Engineer: The target is a bacterial ACT domain-containing protein, with this sequence: MKTVKQIELWLKNIPGQLSDVSDILSDNRVNMLACCYATRREEEGLFYFVANDPDKAMNVLKSAGYKIKTKQVIACEIPNHPGGINVALKLLKKAHINLDYIYPCMGTGAITVVILGLGSVKKALNILEDNWIKVWGDDLYHI

The starting design is a 70-residue minibinder: SLELAKAIAKVNAEKGEENGIDVVVIILPFKLSSSSSTENNKRVLKAMDKAIEESKEEGIERIMIFVFDQ

Co-folded model of the target and the binder:
Amino acid sequence: MKTVKQIELWLKNIPGQLSDVSDILSDNRVNMLACCYATRREEEGLFYFVANDPDKAMNVLKSAGYKIKTKQVIACEIPNHPGGINVALKLLKKAHINLDYIYPCMGTGAITVVILGLGSVKKALNILEDNWIKVWGDDLYHI
Amino acid sequence: SLELAKAIAKVNAEKGEENGIDVVVIILPFKLSSSSSTENNKRVLKAMDKAIEESKEEGIERIMIFVFDQ
Repeated sequence: MKTVKQIELWLKNIPGQLSDVSDILSDNRVNMLACCYATRREEEGLFYFVANDPDKAMNVLKSAGYKIKTKQVIACEIPNHPGGINVALKLLKKAHINLDYIYPCMGTGAITVVILGLGSVKKALNILEDNWIKVWGDDLYHI
Repeated sequence: SLELAKAIAKVNAEKGEENGIDVVVIILPFKLSSSSSTENNKRVLKAMDKAIEESKEEGIERIMIFVFDQ
């Protein structure tokens, strides 16, 4: 199944936590390919990211005492203009697949990849691939 | 492109509108290089920490932040 592993950290809303996370990842030579932050409640936030070595990322963060969850997400290649995401979004809407969030990859050179967070991953993959939208699996980790 | 970053922000804002979420995009002034990838972690997350702190100072209670490199 052509998915990538999103790592989810539950953070208290205090200063400097993400800087600490960056130090841990960098000291262990793990790269973030994509990330975003969302407030869940006034005092709490979720940090989501995709790493080039997700197992190592999880292990080093768990060892540092972070609360970790993982989720399968879709890495979808799109044209680098606003119309590019609309094709994928229309296909998902037609299939009654609710998109929870979207965020871009970084450092991907000339290509544009977005991360799709959604609940119906298998169905979404089938719809996207059947409609000629390029999806990245494990190859994303070596991009 | 900046236009793509705005479109992504709009999609997330529409999904979060029922929850009153403000979407912030951090636009980097340069494209991240794979040869500096671990240093990139520090640059990106330092910027994200700063954006979170600024949102608190402005009284913004519900925020989503993502990063886009040009």

Where does it sit?

Analyst: Every structure and binding effect here is computed, and none is measured. The binder's first helix lies along target I78, I85, I102 and P104. Its second helix covers target L18, M32, Y37 and F47, and its second strand pairs with the target strand carrying Y37 and T39.

Engineer: What does K15H do, in the binder's first helix?

Analyst: It is predicted to be harmless, with no real gain. K15 rests against target L99, whereas histidine touches target D100 and hydrogen bonds to its backbone. The exchange seems roughly even, and the starting design remains the current lead.

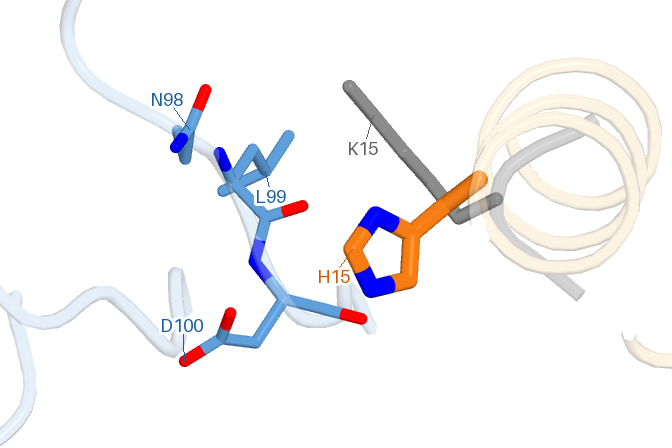
K15H beside target N98, L99 and D100, with the old side chain gray, the new one orange and the target's residues blue. Each close-up shows one of several predicted models, with close polar atoms joined by dashes; the text follows the consensus of the predictions, so the two can differ.

Engineer: And F68K, in the second strand?

Analyst: That change is also predicted to be neutral, and it is not kept. Lysine lies against target P104, as phenylalanine does. Its long carbon chain may supply enough nonpolar surface to make a ring unnecessary.

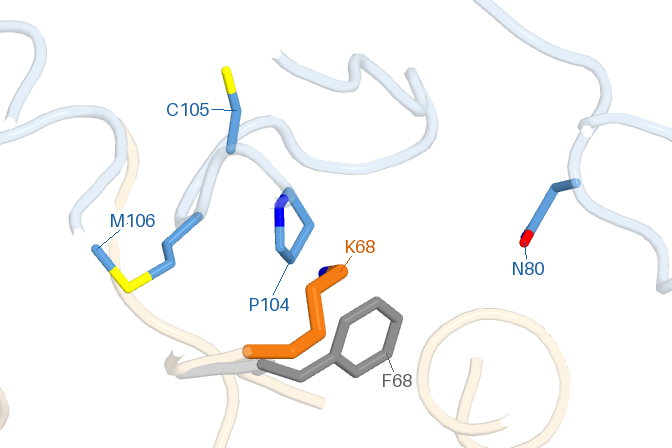
F68K with target N80, P104, C105 and M106.

Engineer: What about S37P, in the loop before the second helix?

Analyst: This one is predicted to be helpful, and the candidate becomes the current lead. Serine touches target N31 and hydrogen bonds to it, while proline keeps only the touch. The contacts do not explain the gain, though proline may stiffen the loop in a shape that suits the target.

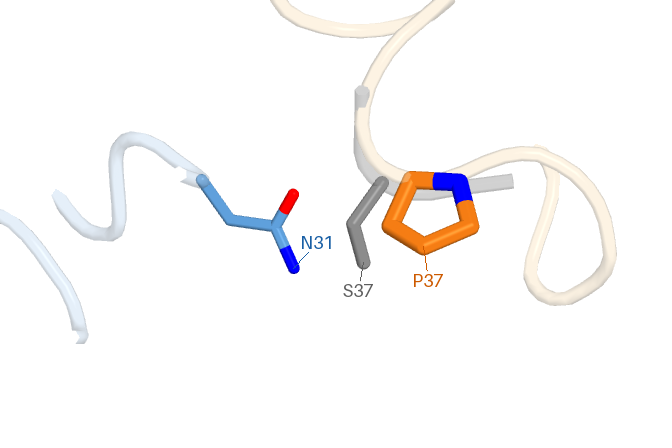
S37P next to target N31.

Engineer: With P37 in place, how does N41D fare in the second helix?

Analyst: It is predicted to be harmful, so N41 stays. Asparagine hydrogen bonds to target S26 and the backbone of V30 and M32. Aspartate keeps the M32 bond and gains one to N31, but loses S26 and V30, and binder T38 also leaves S26. Aspartate lacks the amide's donor group, which may cost this region its hold on S26.

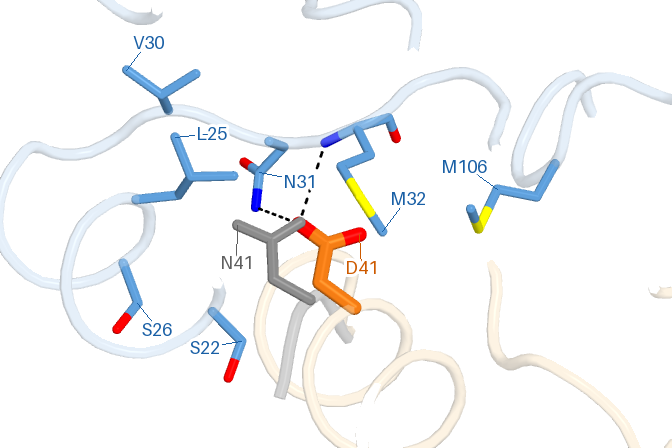
N41D among target S22, L25, S26, V30, N31 and M32.

Engineer: What happens with V67L, in the second strand?

Analyst: The change is predicted to be very harmful and is dropped. Valine sits against target M106, but leucine meets P104 instead. The strand pairing also slips: binder I63 loses its backbone bonds to target T39, binder R62 takes over there, and binder M64 pairs with target Y37. Valine's compact, strand-favoring shape may help keep the strands aligned.

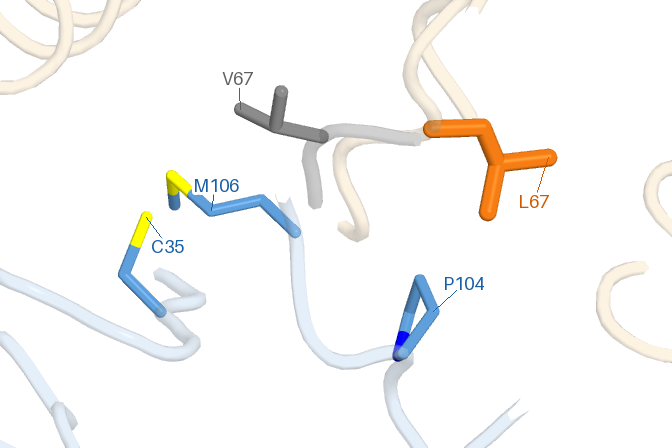
V67L with target C35, P104 and M106.

Engineer: Suppose the second helix takes M48I.

Analyst: That is predicted to be severely harmful, and the current lead keeps M48. Methionine reaches target L18, C36, Y37 and F47, while isoleucine retains only L18 and Y37. Both are hydrophobic, so the likely problem is shape: a shorter, branched side chain cannot reach as far into this pocket.

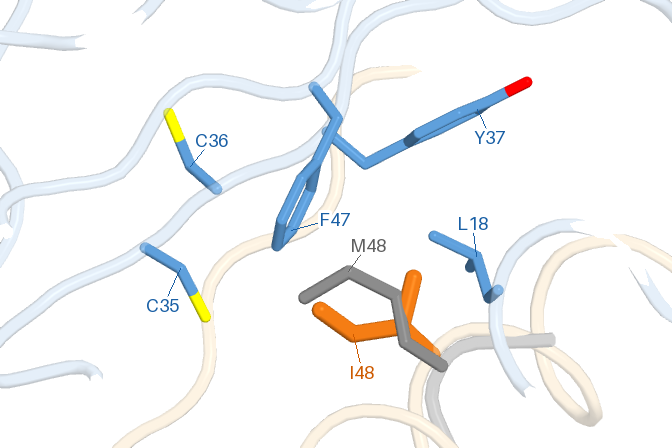
M48I among target L18, C35, C36, Y37 and F47.

Engineer: How about D49N, one residue along?

Analyst: It is predicted to be harmful and is not adopted. Aspartate hydrogen bonds to the backbone of target L18 and S19, and to the S19 side chain. Asparagine keeps the side-chain bond, but trades those backbone bonds for one to target P15. This is the start of a target helix, where exposed backbone NH groups tend to favor a negative charge, so a neutral amide probably fits less well.

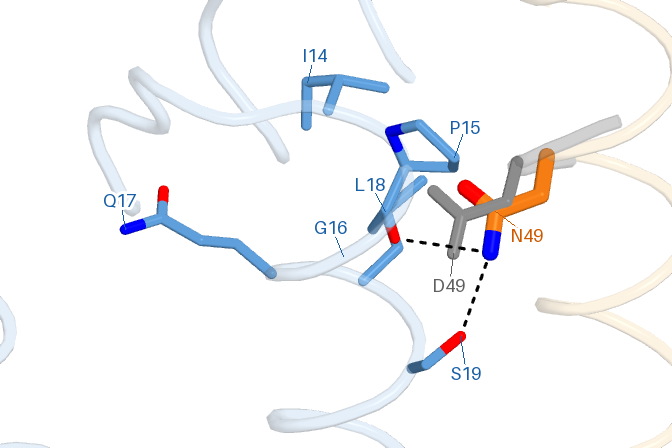
D49N beside target P15, G16, L18 and S19.

Engineer: What does I65V do in the second strand?

Analyst: The candidate is set aside, because the change is predicted to be harmful. Like isoleucine, valine pairs with the backbone of target Y37 and rests against that residue. These similar contacts offer no clear explanation, although the smaller side chain may cover the tyrosine less fully.

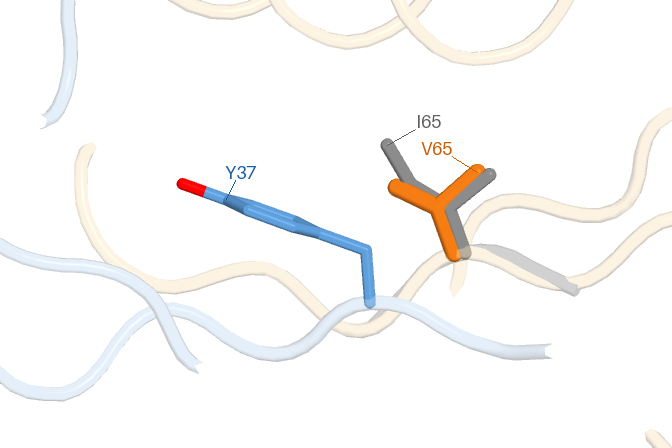
I65V against target Y37.

Engineer: And E53M, farther along the second helix?

Analyst: That is predicted to be harmful, so E53 remains. Glutamate only grazes target P15, while methionine settles against it. The added contact does not account for the loss. One possibility is that this marginal position is mostly exposed to water and better suited to a charged residue.

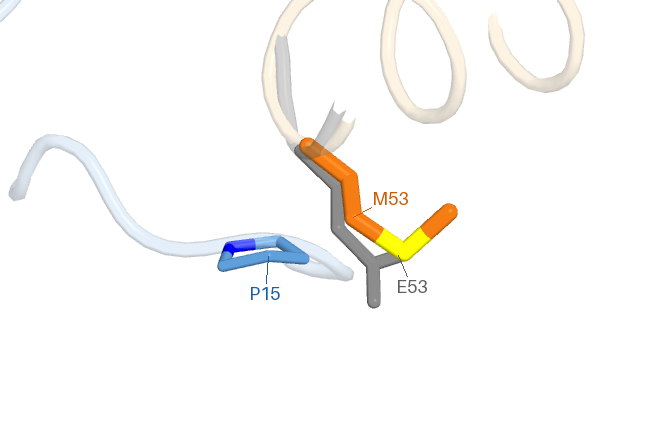
E53M near target P15.

Engineer: What if position 49 takes D49E?

Analyst: It is predicted to be harmless, though no improvement, so D49 stays. Glutamate still touches target G16 and L18 and hydrogen bonds to S19, but its backbone bonding moves from L18 and S19 to G16. Alongside D49N, this suggests that the negative charge matters more than the exact length.

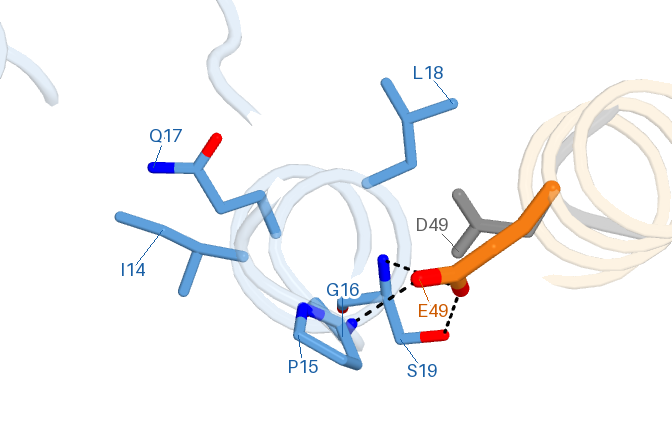
D49E beside target P15, G16, L18 and S19.

Engineer: How does P37D turn out in the loop?

Analyst: This change is predicted to be strongly harmful, and proline stays. P37 rests on target N31, which aspartate scarcely reaches. Farther away, binder D49 loses its contact with target G16 and hydrogen bonds to L18 and S19. With proline ahead of both serine and aspartate, the loop's shape may be helping to position the whole second helix.

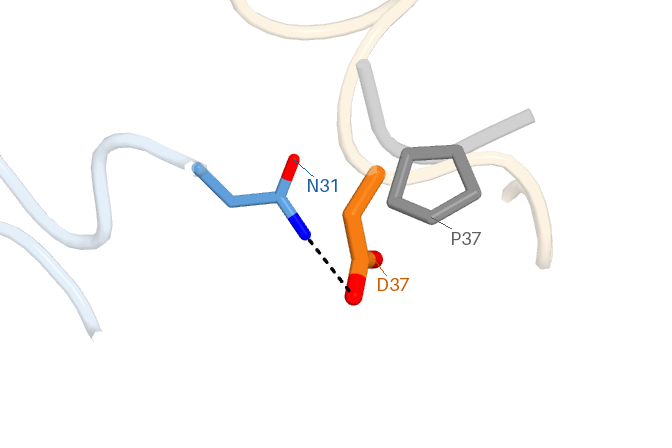
P37D next to target N31.

Engineer: What is the outcome for M48E?

Analyst: It is predicted to be very harmful and is discarded. Where methionine fits closely against target L18, C36, Y37 and F47, glutamate merely brushes them. A charge is probably costly in such a nonpolar pocket. Taken with M48I, this suggests the position needs both reach and hydrophobicity.

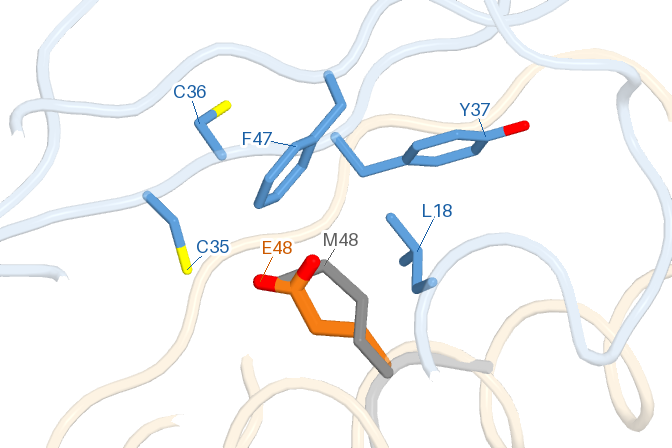
M48E among target L18, C35, C36, Y37 and F47.

Engineer: Consider V44L, one helical turn earlier.

Analyst: The change is predicted to make little difference, and V44 is retained. Leucine keeps valine's contacts with target M32 and M106 and adds C35, while binder N41 loses its hydrogen bond to target S26. There seems to be room for a larger hydrophobic residue, but no net reward.

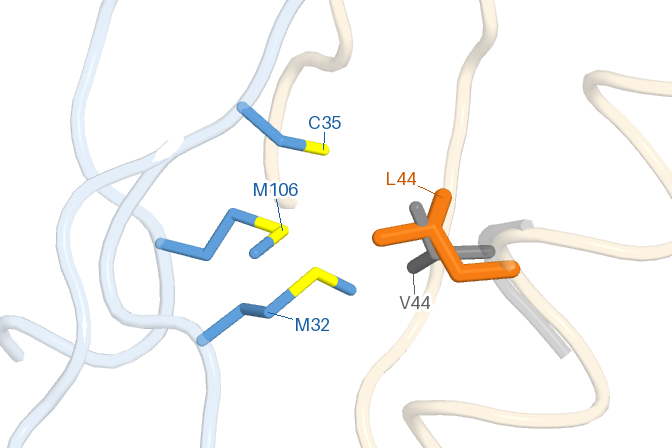
V44L with target M32, C35 and M106.

Engineer: What about F66W, in the second strand?

Analyst: That is predicted to be harmful, so F66 stays. Phenylalanine lies on target P104, and tryptophan extends to C36 and Y103 as well. However, binder I8 loses target P104 and binder M48 loses target C36. The larger ring may be crowding out its own neighbors.

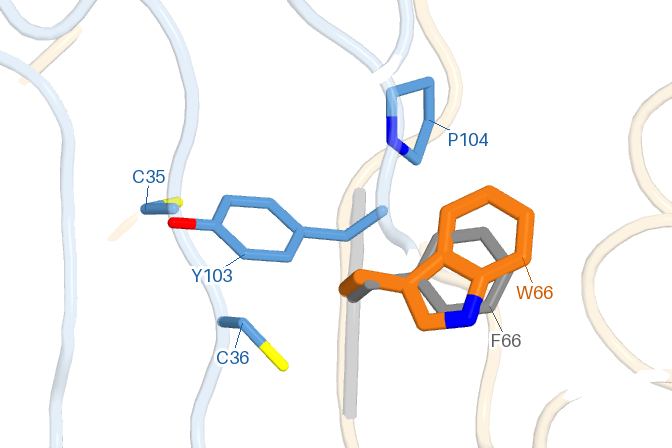
F66W among target C35, C36, Y103 and P104.

Engineer: And I52M, in the second helix?

Analyst: It is predicted to be harmful and is not carried forward. Isoleucine rests on target Y37, while methionine touches both Y37 and L18. The contacts leave the loss unexplained, though a more flexible side chain may give the tyrosine less firm support.

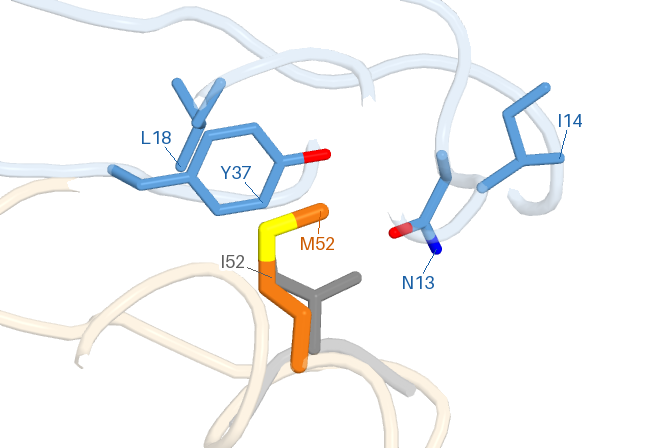
I52M with target N13, I14, L18 and Y37.

Engineer: What does R62Y do in the second strand?

Analyst: This change is predicted to be helpful, and the candidate, which also carries P37, becomes the current lead. Arginine hardly meets target T39, whereas tyrosine lies against T39 and R41. Binder I63 also gains contact with target Y37. The ring probably offers a broad surface for packing, and it removes a positive charge near the target's R40 and R41.

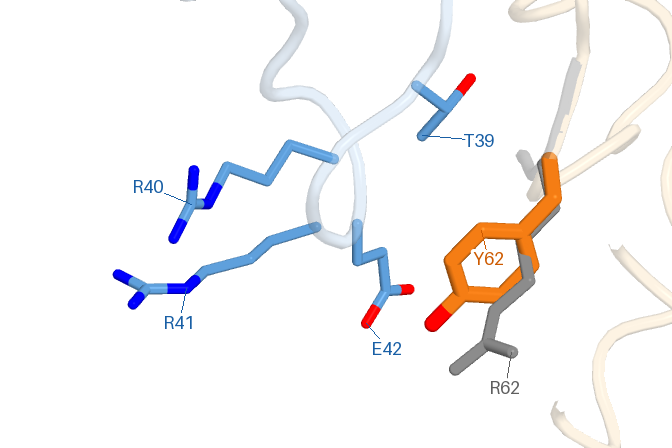
R62Y beside target T39, R40, R41 and E42.

Engineer: With Y62 in place, how does N41D fare?

Analyst: Here it is predicted to be harmless, but it brings no gain and N41 stays. Aspartate again loses the bond to the backbone of target V30, keeps M32 and gains N31. In the current lead, though, N41 already lacks its bond to target S26. Having less to lose may explain why the same change is now tolerated.

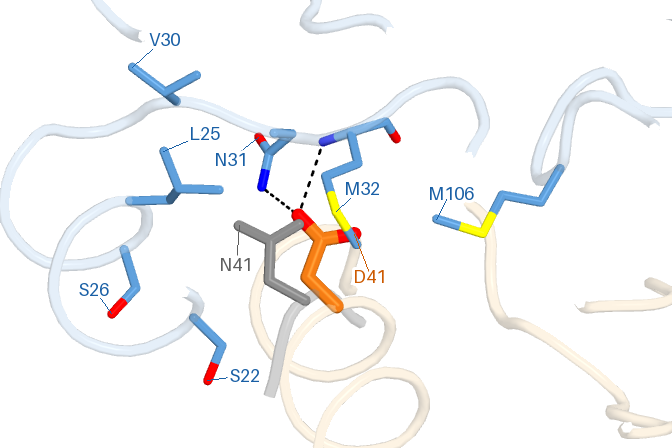
N41D in the Y62 design, among target S22, L25, S26, V30, N31 and M32.

Engineer: Which design comes out best overall?

Analyst: The one carrying S37P and R62Y. It is predicted to bind far better than the starting design, and its modelled interface is confident. Its sequence is: SLELAKAIAKVNAEKGEENGIDVVVIILPFKLSSSSPTENNKRVLKAMDKAIEESKEEGIEYIMIFVFDQ

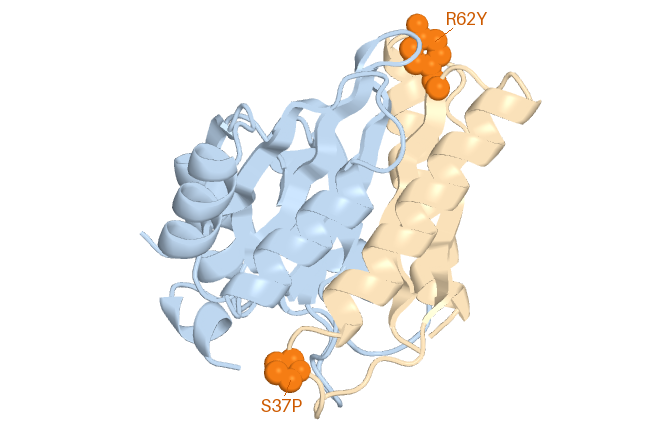
The whole final complex, with the target pale blue, the binder pale orange and the side chains that differ from the start as orange spheres.

Engineer: So what does this target want from a binder?

Analyst: The predictions favor a hydrophobic helix face beside a well-aligned strand. On the helix, binder M48 supplies a long, nonpolar side chain for the pocket of target L18, C36, Y37 and F47, with L45 packing alongside. Position 49 favors an acidic residue near target L18 and S19. Proline suits the loop at 37, and asparagine is the safer choice at 41.

Isoleucines at binder 52 and 65 are favored against target Y37. The strand does best with tyrosine at 62 against target T39 and R41, phenylalanine at 66 on P104, and valine at 67 on M106. Binder L4, I8, V11 and N12 also line the interface, though no candidate tests them, while positions 15, 44 and 68 tolerate the alternatives tried.

The predictions argue against isoleucine or glutamate at 48, removing the charge at 49, aspartate at 37, and larger side chains at 66 or 67. Extra contacts alone are a poor guide, since methionine at 52 or 53 touches more of the target yet is predicted to be harmful.